User: A tyrosine in a loop with two prolines marks this site on the target, a MIP18 family-like domain-containing protein from Rubrobacter. The binder is a nanobody, numbered sequentially along its chain.

Target sequence: MPGAEEVRDALREVLDPEYPISLVDLGLIRGVEVDGGVARIKLTYTCMGCPAMDMIQDDIRERLLRMEGIEEVDIEVVWDSWSRRDITPLGRKKLREVGVV

Starting nanobody: QVQLQESGGGLVQAGGSLRLSCTVSGRTDSIKAIGWFRQAAGKGREFVAAMLMISGGTYHTDSVKGRFTISKDSAKNTMYLQMNSLKPEDTAVYYCAHIVILVAPIRERDADNWGQGTQVTVSS

This is the structural model for those sequences.
Amino acid sequence: MPGAEEVRDALREVLDPEYPISLVDLGLIRGVEVDGGVARIKLTYTCMGCPAMDMIQDDIRERLLRMEGIEEVDIEVVWDSWSRRDITPLGRKKLREVGVV
Amino acid sequence: QVQLQESGGGLVQAGGSLRLSCTVSGRTDSIKAIGWFRQAAGKGREFVAAMLMISGGTYHTDSVKGRFTISKDSAKNTMYLQMNSLKPEDTAVYYCAHIVILVAPIRERDADNWGQGTQVTVSS
């Protein structure tokens, strides 16, 4: 049975369709819980109404449903303020390498 | 509904260059990324490089980083793979494909709408 840490590690493989880094490194994952085969994800976005919202949720579900023991993914969109400060140090390094920031 | 067609393959000596083209047609709304894969004889199709359609950002597999550059011409609906400093191990059939799932490492299972492929042969 995967736990919250294993689910969070899997989310490091899910890439943002705008910034070429993981959702974790972009700071969009605000909570991870696992309860009886249900992965519960708190997710924010860099902007309201971003055209990538459905893309991101689809990719989260696709990646997490590949995990043995995960049968359902519940995504709660939370509107915590996001800023560039939420990007991890590794995320900043990766963005500098490709010239985005 | 996306249709992709590759061109520009051929025979080249090691150290040489080729530019591959991928012409994109059909329904193109909501495309996350288009990418290049390659298939050496007896192997599966492996990821080479991709462009994110929203930002223009790029990903490359480690073995081609610094040698291959992906770009696009939006007026012609064409994506390019510039391949420099070619090595014999770059010999493969090259495909462009619509990348449906953006999960690293990007794999054959994460793409669809494959083109027909174009052969690149690098002689030593």
């Amino acid at each position: 049975m995967p736990g919250a840490e294993e689910v969070r590690d899997a989310l490091r493989e899910v890439l943002d369709p705008e910034y070429p880094i993981s959702l974790v490194d972009l700071g969009l994952i605000r909570g991870v819980e696992v309860d009886g085969g249900v992965a519960r994800i708190k997710l924010t976005y860099t902007c309201m109404g971003c055209p990538a919202m459905d893309m991101i949720q689809d990719d989260i579900r696709e990646r997490l449903l590949r995990m043995e023991g995960i049968e359902e993914v519940d995504i709660e969109v939370v509107w915590d303020s996001w800023s560039r400060r939420d990007i991890t140090p590794l995320g900043r390094k990766k963005l500098r390498e490709v010239g985005v920031v | 509904q996306v249709q992709l067609q590759e061109s520009g393959g051929g025979l080249v000596q090691a150290g040489g260059s080729l530019r591959l083209s991928c012409t994109v047609s059909g329904r193109t709304d909501s495309i996350k990324a288009i990418g290049w894969f390659r298939q050496a004889a007896g192997k599966g199709r492996e990821f080479v490089a991709a462009m994110l359609m929203i930002s223009g950002g790029t990903y490359h597999t480690d073995s081609v980083k610094g040698r291959f550059t992906i770009s696009k011409d939006s007026a012609k609906n064409t994506m390019y793979l510039q391949m420099n400093s070619l090595k014999p191990e770059d010999t493969a059939v090259y495909y462009c494909a619509h990348i449906v799932i953006l999960v690293a490492p990007i794999r054959e299972r994460d793409a669809d709408n494959w083109g027909q492929g174009t052969q690149v042969t690098v002689s030593s």

How does it sit?

Model: CDR2 and CDR3 lie along the target loop from V14 to P20, while CDR1 and CDR3 also meet nearby helices. All structures here are models, and all binding effects are computed from them, not measured. Each mutant is compared with the reference, the best design so far.

User: Should the P105D mutant bind worse than the starting design?

Model: Yes, it is predicted to bind worse, so proline stays. Neither residue at this CDR3 position steadily touches the target. However, binder A104 loses contact with target L15, and binder S55 loses its hydrogen bond to the backbone of target E18. Proline's rigidity may help shape the loop.

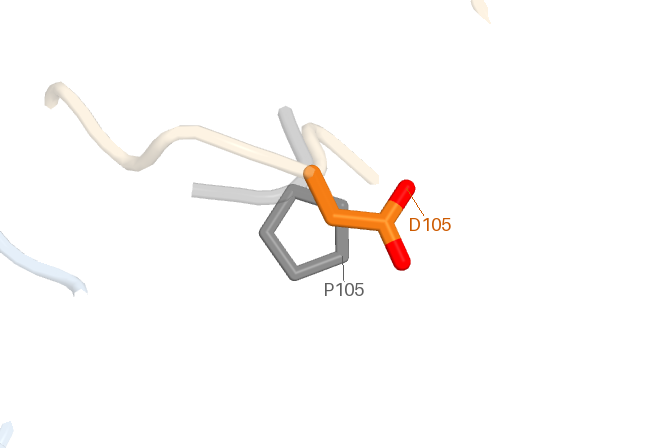
P105D, with the old side chain gray and the new one orange; target residues, blue in close-ups, are too distant to appear. Here and below, any dashes link polar atoms that lie close in one sampled model; the text follows the consensus of the predictions, so the two can differ.

User: What's the binding verdict on L52S?

Model: Unfavorable: weaker predicted binding, so the swap is dropped. In CDR2, leucine rests against target P17 and P20. Serine instead hydrogen-bonds to the P17 backbone, as binder S55 now does too. These bonds apparently cannot replace nonpolar contact with the proline rings.

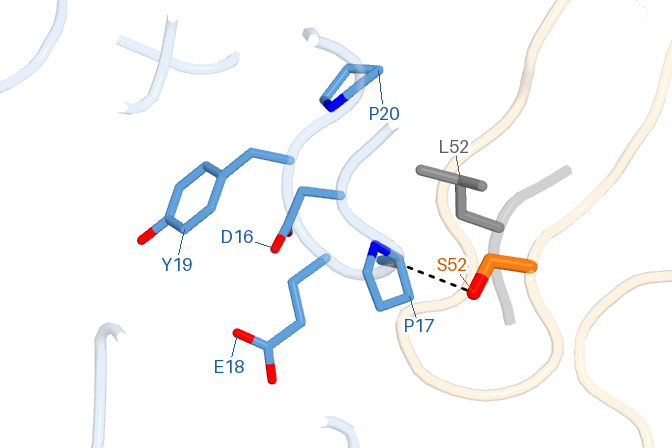
L52S beside the target loop from D16 to P20.

User: Would K32W be a stronger or a weaker candidate?

Model: Much weaker, the predictions suggest, and it is set aside. This CDR1 lysine lies against target M55 and forms a salt bridge with target D59. With tryptophan, no reliable binding arrangement emerges, so lost charge and added bulk are both possible causes.

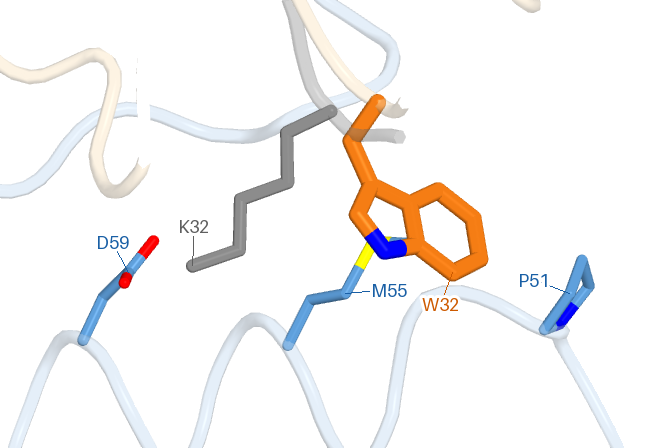
K32W laid onto the earlier pose, near target P51, M55 and D59.

User: How does I54L stack up against the reference?

Model: Ahead of it in predicted binding, and it becomes the new reference. Isoleucine at this CDR2 position touches only target E18. Leucine keeps that contact and reaches target A52 and M55, while binder L52 also meets E18. Branching farther from the backbone seems to let it bridge the target's loop and helix.

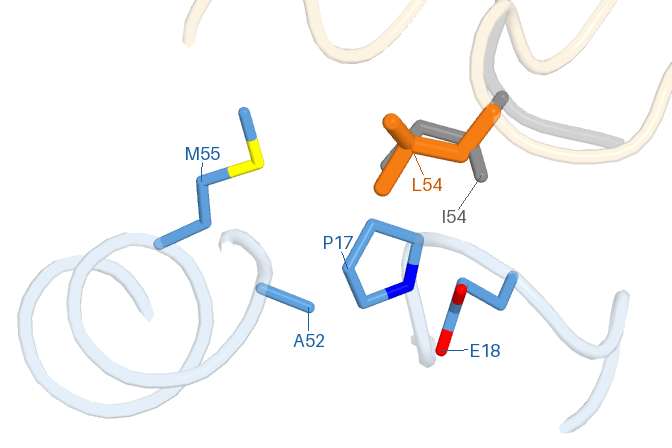
I54L among target P17, E18, A52 and M55.

User: Is K32S a gain, a loss or neutral for binding?

Model: A large predicted loss, so lysine stays. Serine is too short to replace lysine's contact with target M55 and has no charge to pair with target D59. Again the model finds no dependable pose. Since a small residue fares like a large one, bulk alone is an unlikely explanation.

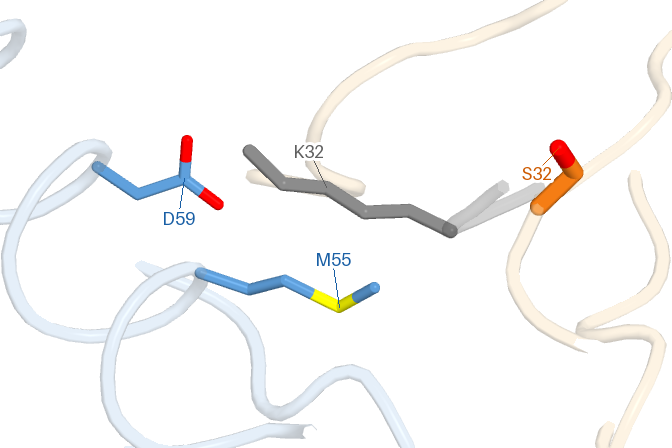
K32S placed on the earlier pose, beside target M55 and D59.

User: Should G57F bind worse than the reference?

Model: No, it is expected to bind better, and it joins I54L in the reference. Glycine at this CDR2 position makes no lasting target contact. Phenylalanine settles against target P20 and V100, plausibly covering a nonpolar patch that glycine leaves open.

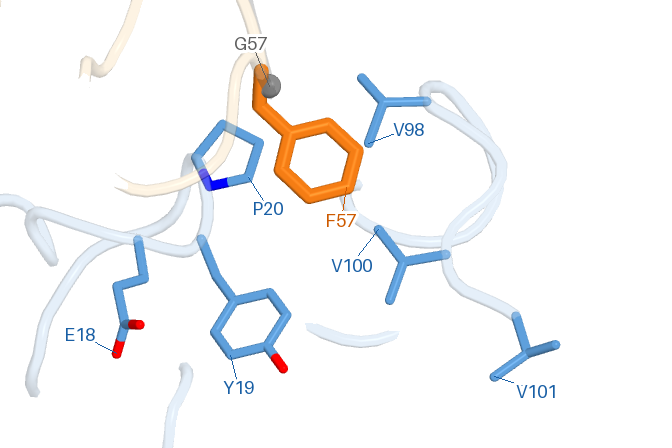
G57F near target E18, Y19, P20, V98, V100 and V101.

User: What's the verdict on L52S in this new background?

Model: Unfavorable: binding is predicted to weaken, and leucine stays. Here leucine contacts target P17 and E18, whereas serine only grazes P17. Binder Y59 also loses target P20, and binder S55 its bond to target E18. Despite gains elsewhere, a small polar residue again seems a poor match for this loop.

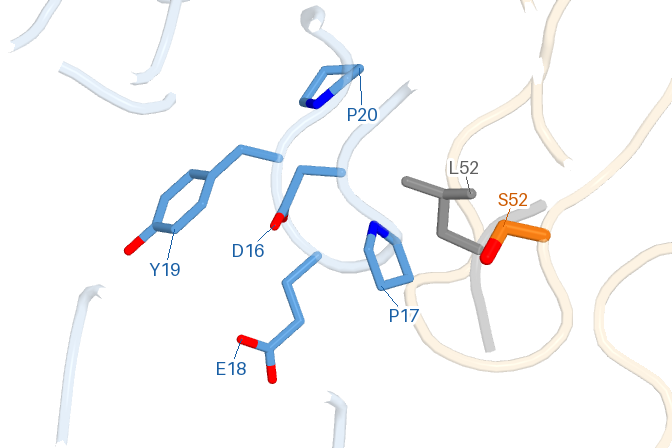
L52S in the updated binder, beside target D16 through P20.

User: Would L52V make a stronger or a weaker candidate?

Model: Neither; it looks equivalent in the predictions, so the reference stands. Valine holds on to target P17 but loses E18, and the backbone hydrogen bond from binder S55 shifts from target E18 to P17. Together with the serine results, this suggests that nonpolar contact matters more than leucine's full length.

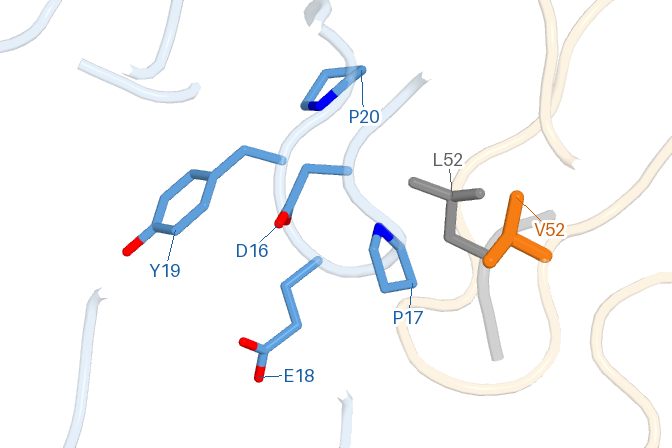
L52V facing target residues D16 to P20.

User: How does L102M compare with the reference?

Model: Far behind in predicted binding, so it is discarded. The backbone of this CDR3 leucine hydrogen-bonds to the backbone of target L15 and to target D59, while its side chain rests on target P17. Methionine keeps both bonds but leans on L15 instead. Binder F57 also loses target P20, and binder Y59 loses target L15. Leucine's branched shape may fit in a way that flexible methionine cannot.

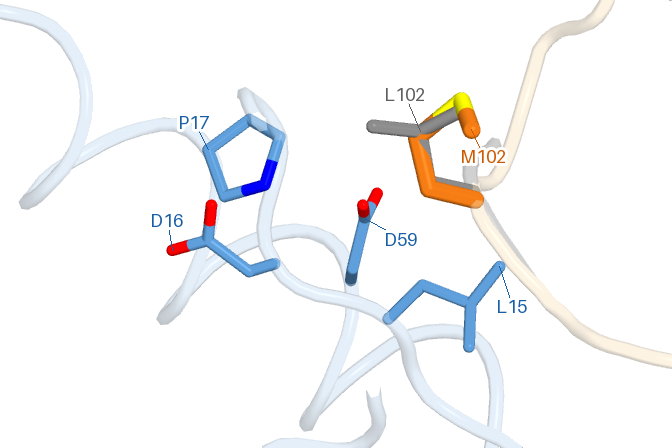
L102M among target L15, D16, P17 and D59.

User: Gain, loss or neutral for F57L?

Model: A large loss in computed binding, so phenylalanine is kept. Its ring lies on target P20 and V100, while leucine only brushes target E18 and P20. Nearby, binder L52, S55 and Y59 each lose a contact with the target loop. Being nonpolar is apparently not enough; the ring's reach and flat face probably count.

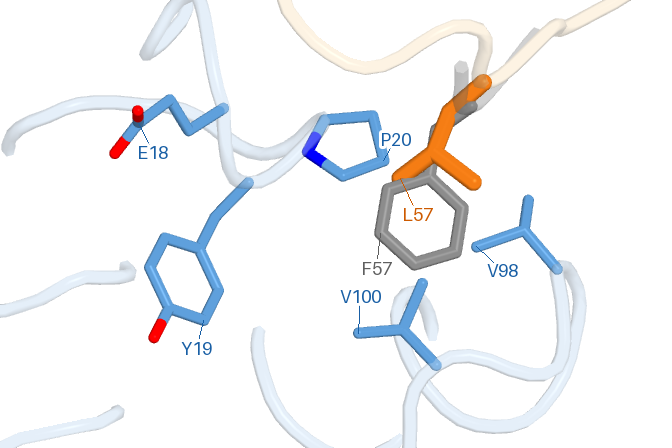
F57L near target E18, Y19, P20, V98 and V100.

User: Should I106P bind worse than the reference?

Model: No, it is predicted to bind better, and is carried forward with I54L and G57F. Neither residue at this CDR3 position has a stable target contact. Elsewhere, binder L52 gains target Y19, binder L54 gains target P17, and the binder's framework K65 forms a salt bridge with target E97, though binder V103 loses target R63. Proline may stiffen CDR3 in a useful shape, but the contacts do not establish that.

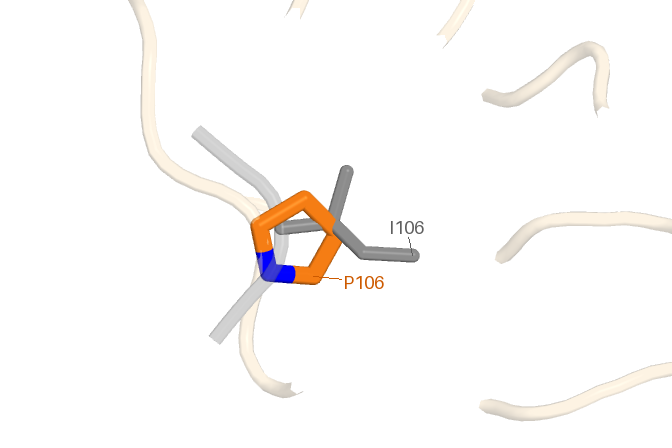
I106P, with no target residue near enough to be drawn.

User: What's the binding verdict on L102E?

Model: Strongly unfavorable: much weaker predicted binding, so leucine remains. Glutamate preserves both backbone hydrogen bonds and the contact with target P17, but brings a negative charge close to target D59. Binder K32 also stops packing against D59. Repulsion probably contributes, although uncharged methionine fares badly too, so leucine's particular fit seems important.

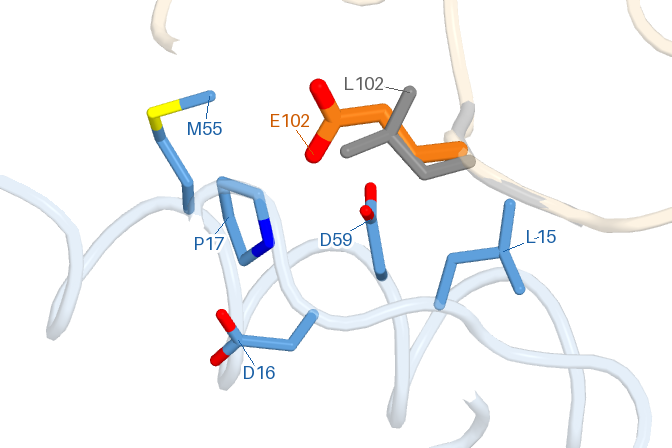
L102E among target L15, D16, P17, M55 and D59.

User: Would D112T be a stronger or a weaker candidate?

Model: Neither; modelled binding is about equal, and the swap is not adopted. This CDR3 position has no consistent target contact with either residue. Binder V103 regains target R63, while binder K32 and I101 lose some helix packing. The aspartate's charge seems dispensable.

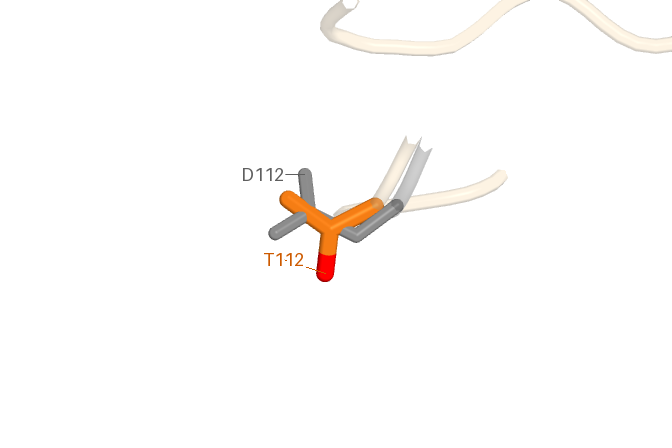
D112T, with no target residue within drawing range.

User: How does F57Y stack up?

Model: Roughly level in predicted binding, so phenylalanine stays. In the current reference its ring touches target Y19, P20, V98 and V100, and tyrosine touches the same residues. The hydroxyl adds no evident bond, which supports the idea that the aromatic ring does the work.

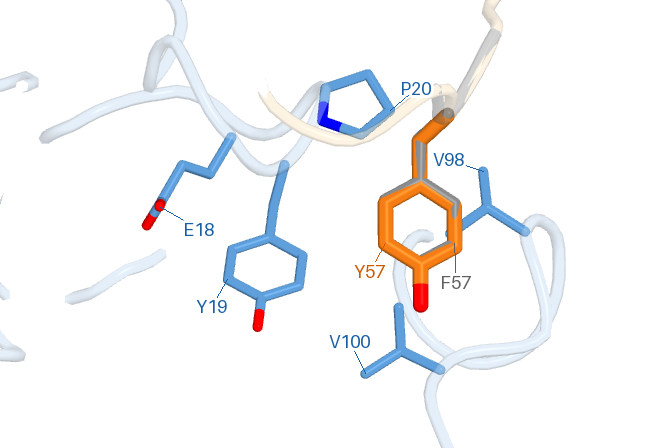
F57Y beside target E18, Y19, P20, V98 and V100.

User: Is A104H a gain, a loss or neutral?

Model: Neutral, as predicted, and alanine is retained. Both residues at this CDR3 position pack against target L15 and make a backbone-to-backbone hydrogen bond with target E13. That bond needs no particular side chain, which may explain why the larger histidine is tolerated without benefit.

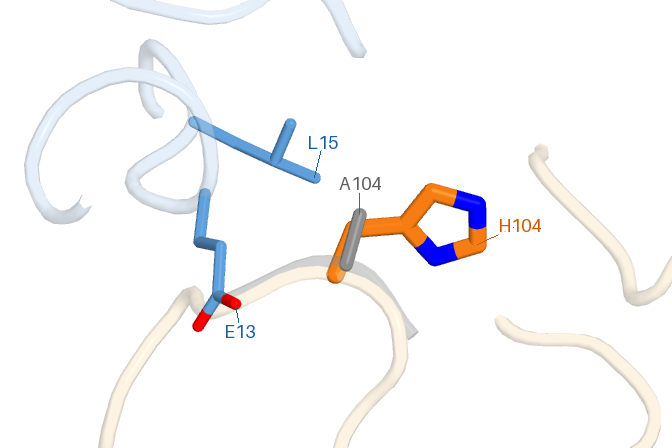
A104H next to target E13 and L15.

User: Should I101W bind worse than the reference?

Model: No, it is expected to bind about the same, and the reference is unchanged. This CDR3 isoleucine lies along target D59, E62, R63 and R66. Tryptophan keeps E62 and trades the others for target D58, while binder V103 exchanges target E13 for R63. This charged helix face seems to accept either shape.

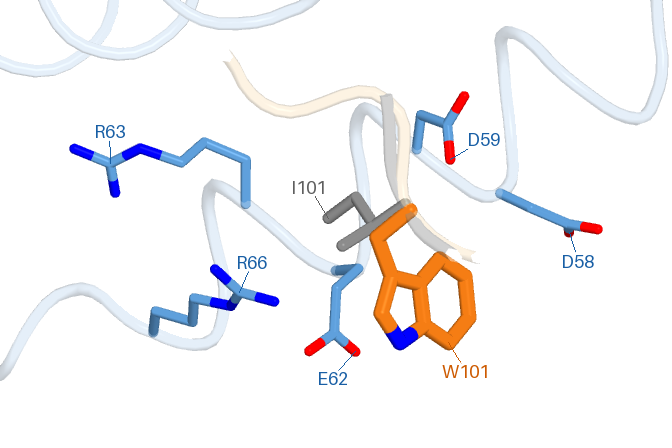
I101W along target D58, D59, E62, R63 and R66.

User: What's the verdict on K32F?

Model: Very unfavorable: far weaker predicted binding, so lysine is kept. Lysine packs against target M55 and D59 and pairs with the charge of D59. Phenylalanine could offer nonpolar contact, yet yields no trustworthy pose. Like tryptophan and serine, it lacks a positive charge, pointing to the salt bridge as a likely anchor.

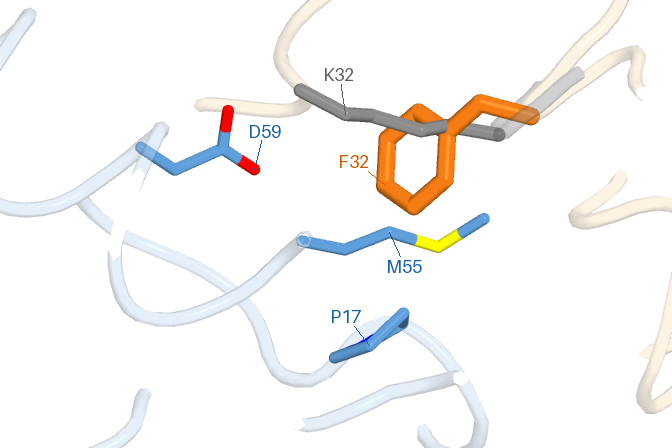
K32F superimposed on the earlier pose, near target P17, M55 and D59.

User: Which design comes out best?

Model: The one combining I54L, G57F and I106P. It is predicted to bind far better than the start, with a confidently modelled interface.

Final nanobody: QVQLQESGGGLVQAGGSLRLSCTVSGRTDSIKAIGWFRQAAGKGREFVAAMLMLSGFTYHTDSVKGRFTISKDSAKNTMYLQMNSLKPEDTAVYYCAHIVILVAPPRERDADNWGQGTQVTVSS

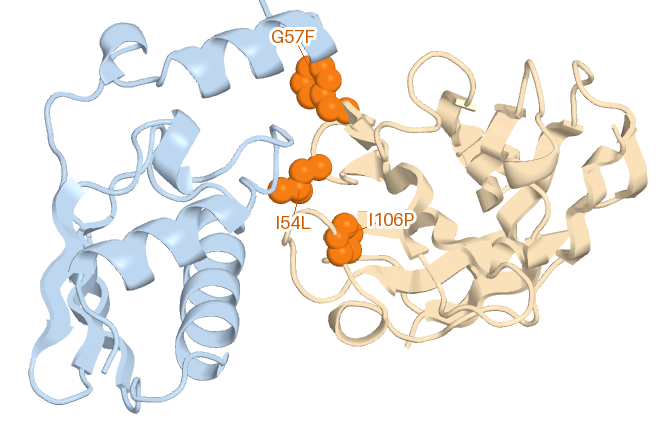
The final complex, with the target pale blue, the binder pale orange and the changed side chains as orange spheres.

User: What does this target want from a binder?

Model: The predictions favor nonpolar cover around the target's P17 to P20 loop. On the binder, that means leucine or valine at 52, leucine at 54 reaching target A52 and M55, and an aromatic ring at 57 over target P20 and V100.

They also favor binder K32 paired with target D59, leucine at binder 102, and prolines at 105 and 106, which probably act through loop shape. The backbones of binder 102 and 104 bond to target L15 and E13. Binder D110 also pairs with target R66, though no swap tests it. Binder positions 101, 104 and 112 tolerate the swaps tried.

The changes to avoid, by these predictions, are an uncharged residue at binder 32, serine at 52, leucine at 57, methionine or glutamate at 102, and aspartate at 105.